Engineer: One residue stands out on this target, an isoleucine on a strand crowded with charged side chains. The target is UPF0102 protein COX96_01125, from an unclassified Omnitrophota bacterium, and the binder is a nanobody.
Target sequence: MTDKKALGKEGEDKAVLYLKNNGYRIIERNFRNKLGEIDVIARHKDCICFVEVRSRQGGSSHGDALESVGPLKQMRLSKLAVSFLKTRDLWGQKARFDVVSVSLSDCIDSVVLIKDAFPVAERYSLQ
Starting nanobody, the first template: QVQLVESGGGLVQAGGSLRLSCVVSGSIFSNYEMGWYRQAPGKQRELVAAITSSGSTTYVDSVKGRFTISKDNAKKTVYLQMNSLKPEDTADYFCNLEQIGRIDVDVWGQGTQVTVSS

Predicted complex (target, then binder):
Amino acid sequence: MTDKKALGKEGEDKAVLYLKNNGYRIIERNFRNKLGEIDVIARHKDCICFVEVRSRQGGSSHGDALESVGPLKQMRLSKLAVSFLKTRDLWGQKARFDVVSVSLSDCIDSVVLIKDAFPVAERYSLQ
Amino acid sequence: QVQLVESGGGLVQAGGSLRLSCVVSGSIFSNYEMGWYRQAPGKQRELVAAITSSGSTTYVDSVKGRFTISKDNAKKTVYLQMNSLKPEDTADYFCNLEQIGRIDVDVWGQGTQVTVSS
């Protein structure tokens, strides 16, 4: 997942509708601070989900949608997620990262949701 | 305790407009989403539009360009402006407030009927 695959407004809107139809409740979109940006933050059951939205435009394989997030980016996203949880008084709740891949096509858009793509390092408990 | 009171429903001819209001009584948390849902007879309740505490909006495709959700924080009110109404928009419209915090709050209003005649 890279900035080059960032979802356009249409693709992100479709991802949000898909998430809501699958039991997600949206807390925030395009959350940003000095550590970076998270596309969608939502509640699913008892878990706070930090959602990365990926856009696919054309006939690339689904392999690109399943590509894992590298360790450095995982660490940065985890710090951003912990910051959100503390700032919004949601600490102590389960958290995870999900990925939504949106394929914008001529006939039918498709959405793939990968739950729990990697964990949030929420075990940064204060010492 | 949090309560929602909807108003603004009624009978209107196709092509007309209505504005629904949803007033919140009680405490509102910092993490919330308010939305309008609708339910036609024999069908399941479906999302129409939603707005987060930060002002981000979501619309179902069938109402994009025709409906606008907005909020007035001072009045603790969420609005749904419905333009270019179609008979297919006929339904009971329900306001929902979901607050996410140490204790979640999920509240529904009693609904307001919108009937669009051809």
The isoleucine is Ile27. What surrounds it, and how far can I trust what you tell me?

Analyst: Arg25, Glu28 and Arg29 share its strand, Arg43 is on another, and helices bring Lys20 and Arg88. So the site offers a little grease amid a lot of positive charge. Everything here is computed: a structure prediction model's view of the interface, not an assay, settles each verdict, and the structures are modelled too. Whether any design really binds is unknown. Numbering runs sequentially along each chain, so it isn't an antibody scheme.

Engineer: Round 1 is in CDR3, the third binding loop. Would ordering p.Ile100Leu give me a better binder than I have now?

Analyst: No, a much worse binder is predicted, so the template stays as it is. Binder Ile100 sits against target Ile27 and Arg43; with leucine, the model finds no placement it trusts. Leucine is just as greasy and about as large, so the contacts don't explain the drop. Side-chain shape may matter here.

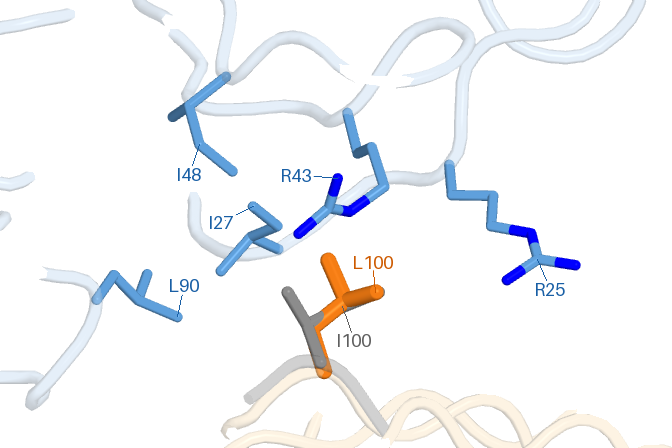
Close-up of p.Ile100Leu, with the old side chain in gray, the new one in orange and target residues, including Ile27 and Arg43, in blue. Only one of the repeated predictions is pictured each time, with dashes for its possible hydrogen bonds; the discussion ignores those that don't recur across predictions.

Engineer: Round 2 moves to the start of CDR2. Characterise the binding outcome of p.Ala50Ile.

Analyst: Improved binding is predicted, and isoleucine joins the template. Alanine just grazes target Lys20, while Ile50 lies against both Lys20 and Ile26. Nearby, binder Glu33 gains a side-chain hydrogen bond to the backbone of Ile26, and binder Thr52 now touches Ile27. The likely reason is that a larger greasy side chain covers more of the target.

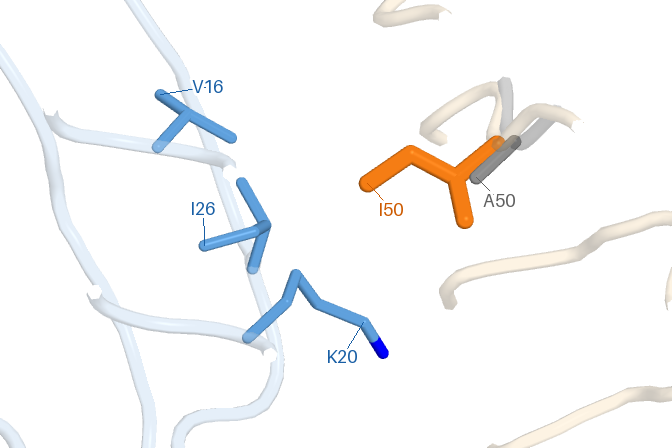
Close-up of p.Ala50Ile with target residues Val16, Lys20 and Ile26.

Engineer: Round 3, two residues along in CDR2. Is binding lost with p.Thr52Trp?

Analyst: Yes, binding is predicted to decline sharply, and Thr52 stays. Threonine nestles against target Ile26 and Ile27. Tryptophan could in principle cover more of them, but the model can't settle on a pose. Its bulk is probably too much for the space.

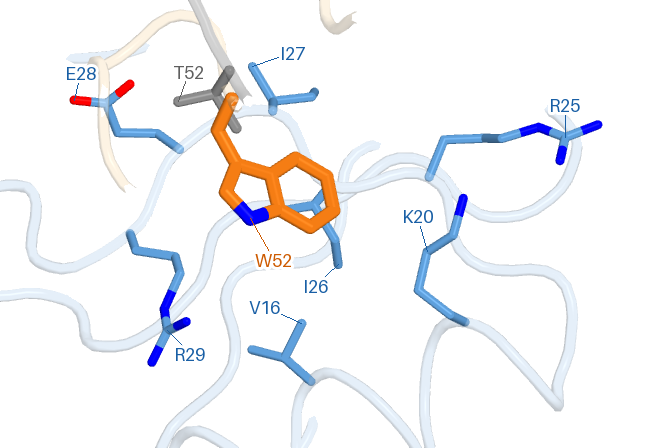
Close-up of p.Thr52Trp, the variant laid onto the earlier design's pose, with target residues including Ile26 and Ile27.

Engineer: Round 4 puts a positive charge in CDR2. Evaluate how p.Ser53Arg affects this binder compared with the template.

Analyst: It probably outperforms the template, and is carried forward. Ser53 hydrogen-bonds to target Arg88. Arg53 gives that up and lies along Arg88 instead, despite the like charges. The prediction suggests that the longer side chain's added contact outweighs the repulsion.

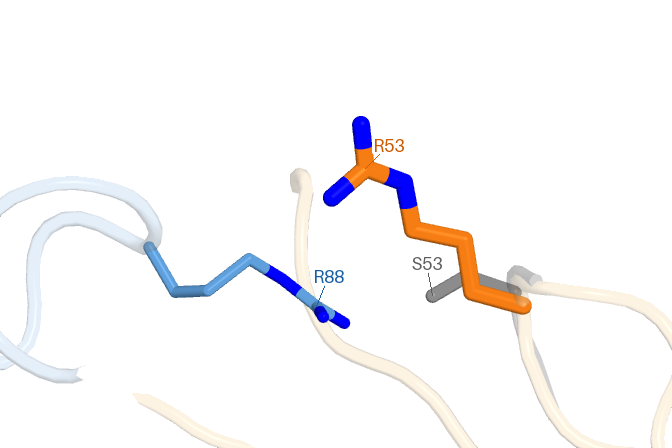
Close-up of p.Ser53Arg with target residue Arg88.

Engineer: Round 5 is next door. Would ordering p.Ser54Arg give me a better binder than I have now?

Analyst: No, a much worse one is predicted, so serine stays. Ser54 hydrogen-bonds to target Glu28. Arginine carries the opposite charge to that glutamate, which looks attractive on paper, yet the model offers no dependable arrangement. Size is the likelier problem than charge.

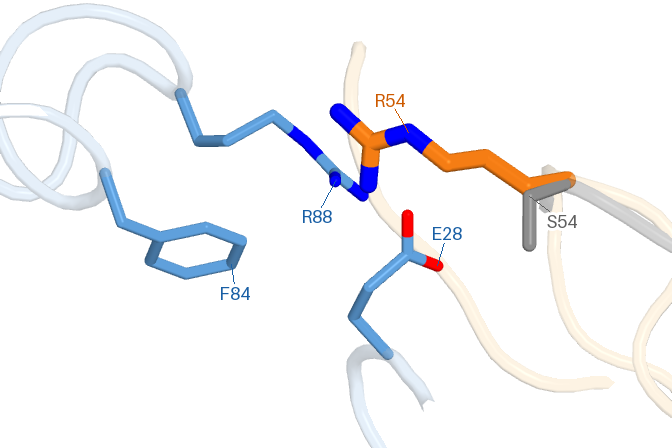
Close-up of p.Ser54Arg, the variant laid onto the earlier design's pose, with target residues Glu28, Phe84 and Arg88.

Engineer: Round 6 goes to CDR1. Characterise the binding outcome of p.Asn31Gly.

Analyst: Severely impaired binding is predicted, and the template keeps Asn31. Its side chain hydrogen-bonds to both the backbone and the side chain of target Arg88, and also touches Ile27 and Leu90. Glycine has no side chain to do any of this, which probably explains why the modelled pose becomes unreliable.

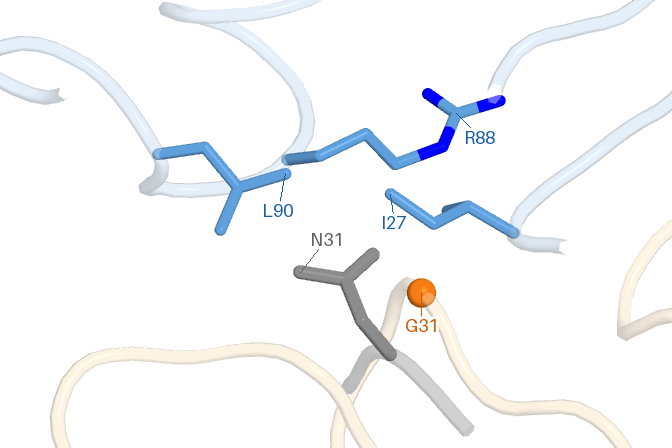
Close-up of p.Asn31Gly with target residues Ile27, Arg88 and Leu90.

Engineer: Round 7 returns to CDR3. Is binding lost with p.Ile100Phe?

Analyst: No, it's predicted to be gained, and Phe100 enters the template. Both side chains lie against the same target pair, Ile27 and Arg43, so the list of partners doesn't explain the gain. A broad aromatic ring may simply cover that pair better.

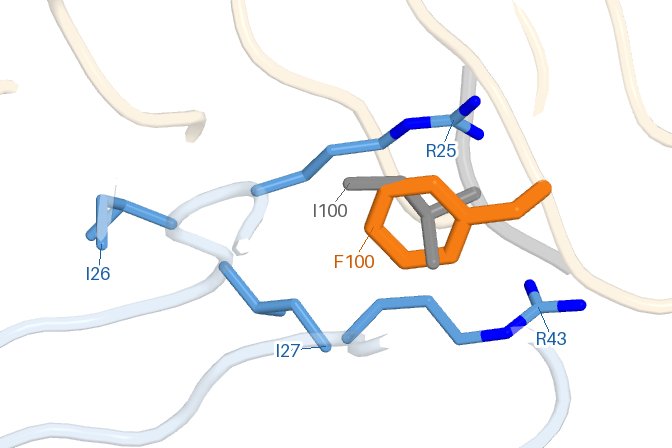
Close-up of p.Ile100Phe with target residues Arg25, Ile26, Ile27 and Arg43.

Engineer: Round 8 keeps the ring and adds a hydroxyl. Evaluate how p.Phe100Tyr affects this binder compared with the template.

Analyst: It probably underperforms the template by a wide margin, so phenylalanine stays. Phe100 rests on target Ile27 and Arg43, whereas the tyrosine version has no pose the model is sure of. The hydroxyl is the only difference, so a polar group is probably unwelcome at this spot.

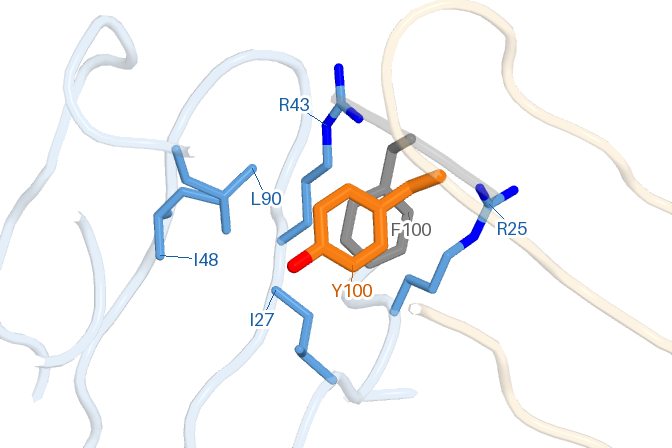
Close-up of p.Phe100Tyr with target residues including Ile27, Arg43 and Leu90.

Engineer: Round 9 is back in CDR2. Would ordering p.Ser54Phe give me a better binder than I have now?

Analyst: No, a much worse binder is predicted, and Ser54 remains. Phenylalanine can't replace serine's hydrogen bond to target Glu28, and the predicted pose is uncertain. Arginine fares just as badly here; the two share little except being far bigger than serine, which again points to size.

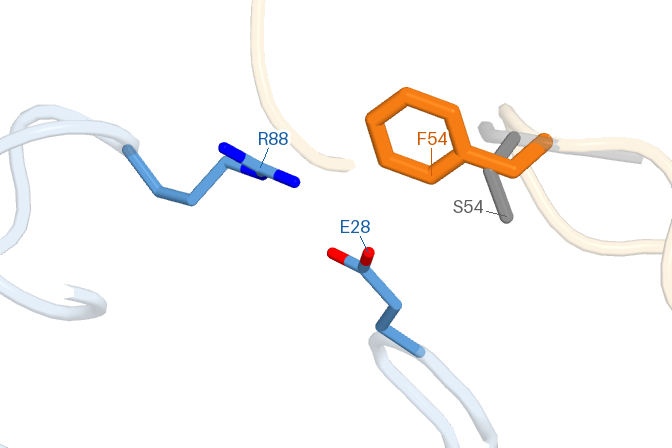
Close-up of p.Ser54Phe with target residues Glu28 and Arg88.

Engineer: Round 10 keeps the amide but lengthens the side chain. Characterise the binding outcome of p.Asn31Gln.

Analyst: Severely impaired binding is predicted, so Asn31 stays. In the template it hydrogen-bonds to target Arg88, backbone and side chain alike, and touches Leu90. Glutamine has the same chemical group, yet its placement can't be pinned down. The extra length probably puts the amide in the wrong place.

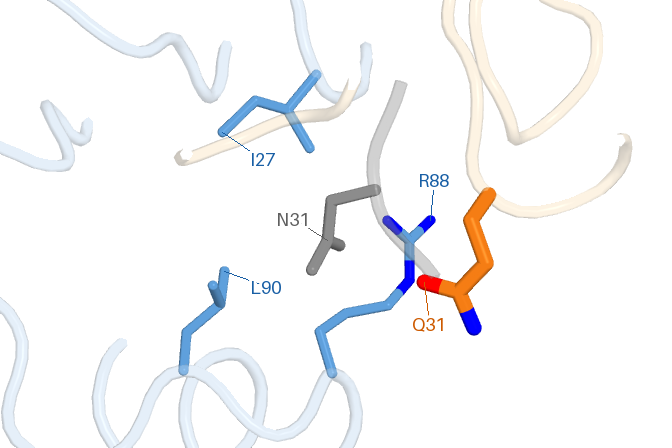
Close-up of p.Asn31Gln, the variant laid onto the earlier design's pose, with target residues Ile27, Arg88 and Leu90.

Engineer: Round 11 swaps the charge opposite Arg88. Is binding lost with p.Arg53Asp?

Analyst: Yes, binding is predicted to decline, though less drastically than in the worst rounds. Arg53 stays. Aspartate should attract target Arg88, but it makes no lasting contact with the target, probably because it is too short. Binder Ser54 also loses its hydrogen bond to Glu28, while Phe100 picks up a contact with Ile48.

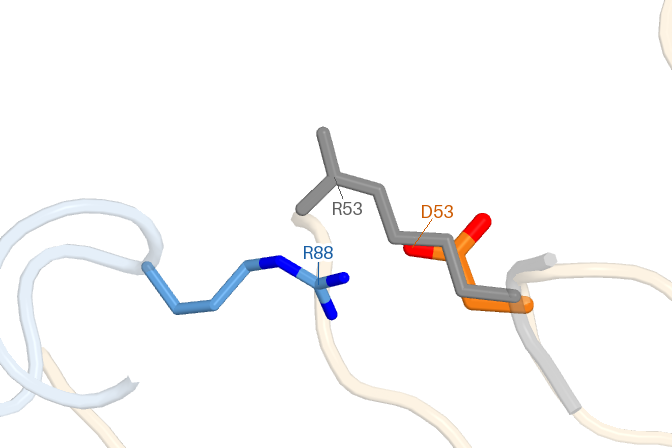
Close-up of p.Arg53Asp with target residue Arg88.

Engineer: Round 12 reverses a charge in CDR1. Evaluate how p.Glu33Lys affects this binder compared with the template.

Analyst: It probably underperforms the template badly, so Glu33 stays. That glutamate forms a salt bridge with target Lys20, touches Arg25 and hydrogen-bonds to the backbone of Ile26. Lys33 keeps none of this, and the whole binder shifts to a different modelled pose. Repulsion between lysine and the positive residues here is the likely cause.

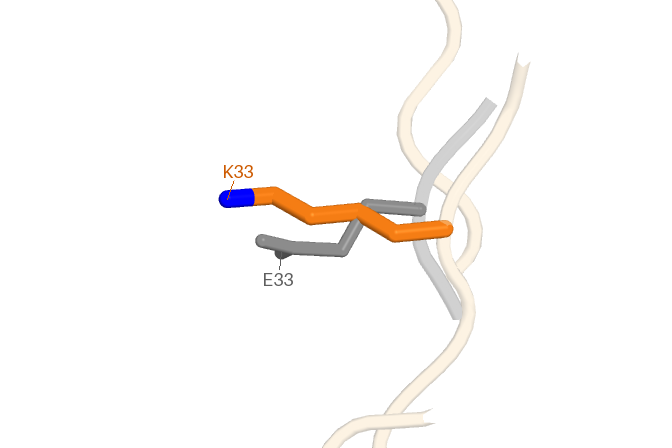
Close-up of p.Glu33Lys, with the old binder laid onto the new pose and no target residue close enough to be drawn.

Engineer: Round 13 is a modest change in CDR2. Would ordering p.Ser56Asn give me a better binder than I have now?

Analyst: No, a much worse binder is predicted, and the template keeps Ser56. Serine lies against target Arg29; with asparagine, the pose is no longer trustworthy. Both are polar and uncharged, so the contacts say little about why. Asparagine's larger size is one possibility.

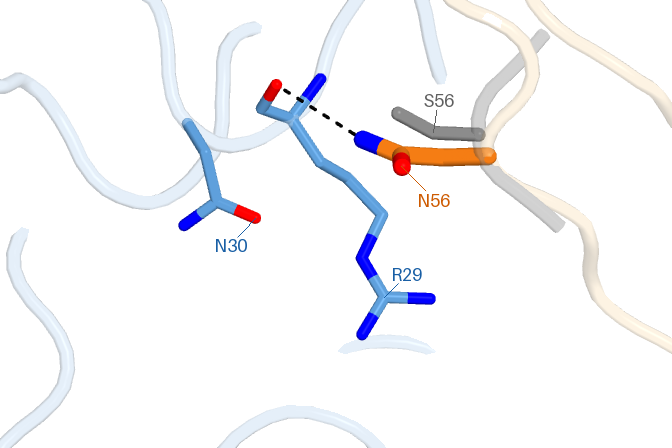
Close-up of p.Ser56Asn with target residues Arg29 and Asn30.

Engineer: Round 14 gives a CDR3 glycine a greasy side chain. Characterise the binding outcome of p.Gly101Leu.

Analyst: Severely impaired binding is predicted, so the glycine stays. The backbone of Gly101 hydrogen-bonds to target Gln93. Leu101 loses that bond, although it gains greasy contacts with Ile48 and Leu90. Those contacts evidently don't compensate in the prediction, perhaps because the added bulk disturbs the loop.

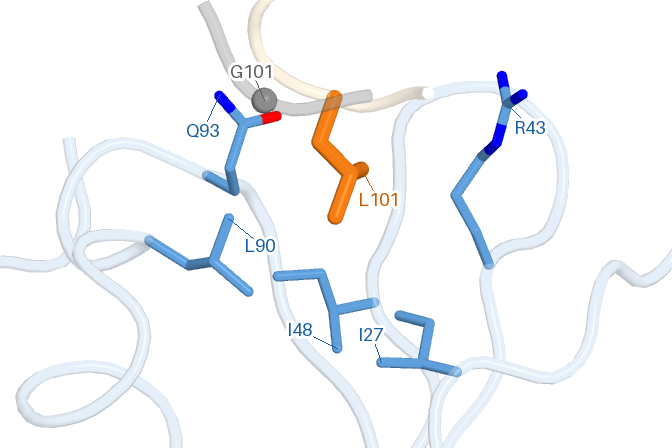
Close-up of p.Gly101Leu with target residues including Ile48, Leu90 and Gln93.

Engineer: Round 15 tests charge in CDR3. Is binding lost with p.Phe100Arg?

Analyst: Yes, a steep decline is predicted, and Phe100 stays. The ring covers target Ile27 and Arg43; arginine leaves the model without a convincing pose. A positive charge beside Arg43, in place of a greasy ring, is probably a poor match.

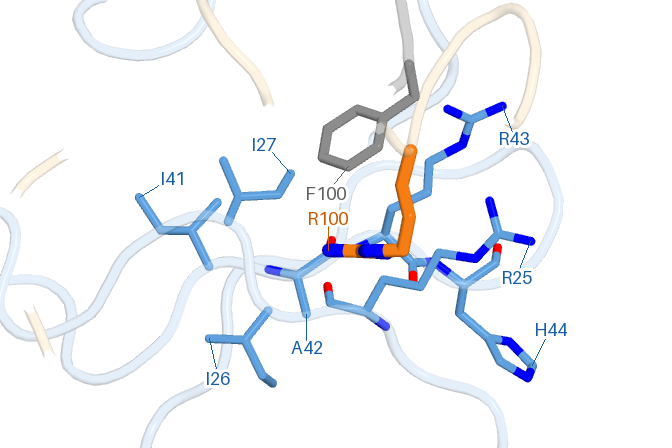
Close-up of p.Phe100Arg, the variant laid onto the earlier design's pose, with target residues including Ile27 and Arg43.

Engineer: Round 16 offers a ring that can hydrogen-bond. Evaluate how p.Ser54His affects this binder compared with the template.

Analyst: It probably underperforms the template by a large margin, so Ser54 stays. Histidine could in principle still bond to target Glu28, but no firm pose emerges. Like arginine and phenylalanine, it is much bulkier than serine, so the size explanation still fits.

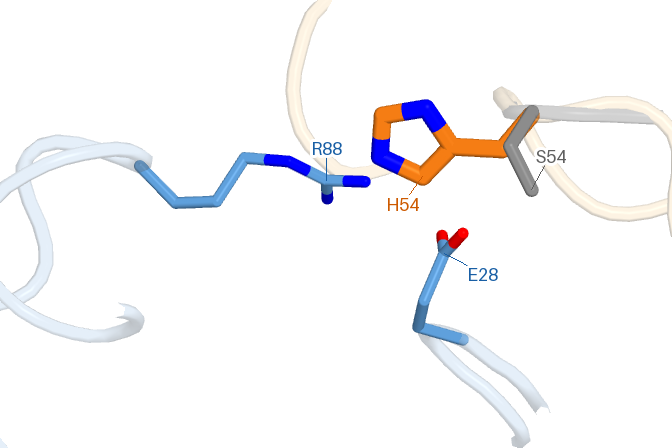
Close-up of p.Ser54His, the variant laid onto the earlier design's pose, with target residues Glu28 and Arg88.

Engineer: Round 17 is further along CDR3. Would ordering p.Arg102His give me a better binder than I have now?

Analyst: Yes, a better binder is predicted, and His102 is carried forward. The contacts hardly explain it: Arg102 has no stable partner on the target, and His102 only brushes Gln93. Losing a positive charge near such a positive surface may help, but that is tentative.

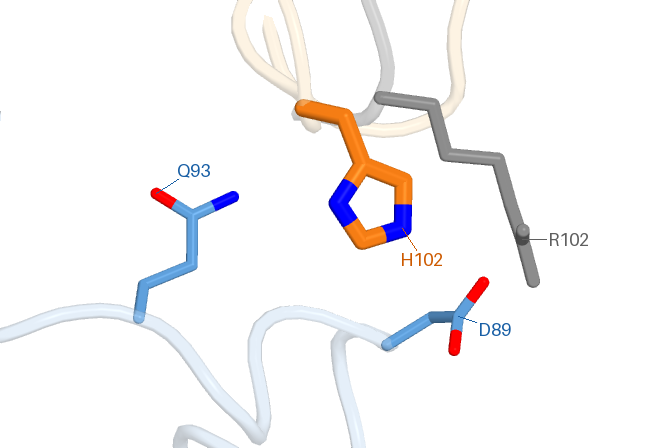
Close-up of p.Arg102His with target residues Asp89 and Gln93.

Engineer: So which design is best overall, and how does it compare with the start?

Analyst: The template after round 17 is the best, and it is predicted to be far better than the start. It carries p.Ala50Ile/p.Ser53Arg/p.Ile100Phe/p.Arg102His.
Best design: QVQLVESGGGLVQAGGSLRLSCVVSGSIFSNYEMGWYRQAPGKQRELVAIITRSGSTTYVDSVKGRFTISKDNAKKTVYLQMNSLKPEDTADYFCNLEQFGHIDVDVWGQGTQVTVSS

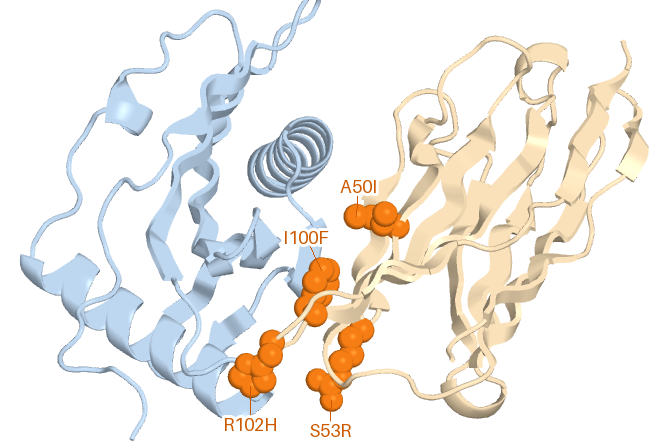
The whole final complex, with the target in pale blue, the binder in pale orange and the side chains that differ from the start as orange spheres.

Engineer: What does this target want from a binder?

Analyst: The predictions favor a greasy center ringed by precise polar and charged contacts. At the center, position 100 favors phenylalanine over Ile27 and Arg43; isoleucine is workable, but leucine, tyrosine and arginine all fare badly. Isoleucine at 50 adds cover over Lys20 and Ile26, and Thr52 sits on Ile26 and Ile27, where tryptophan appears too big.

Around that center, Asn31 needs both its amide and its exact length to hold Arg88. Position 53 favors arginine's reach along Arg88 over serine or the short, oppositely charged aspartate. Ser54, beside Glu28, tolerates none of the three bulky replacements tried, and Ser56 and Gly101 are also best left alone, though each rests on a single edit.

The target's positive charge calls for acids in the right places: Glu33 pairs with Lys20, Glu98 with Arg25, Asp104 with Arg43, Asp61 with Lys14. Only Glu33 is tested, and reversing its charge is predicted to be very costly. In the other direction, binder Lys64 pairs with the target's Asp13. Histidine at 102 is favored, for reasons that remain unclear. Above all, avoid bulk in the tight parts of CDR2, and don't assume that a matching charge or an extra greasy contact will make up for a poor fit.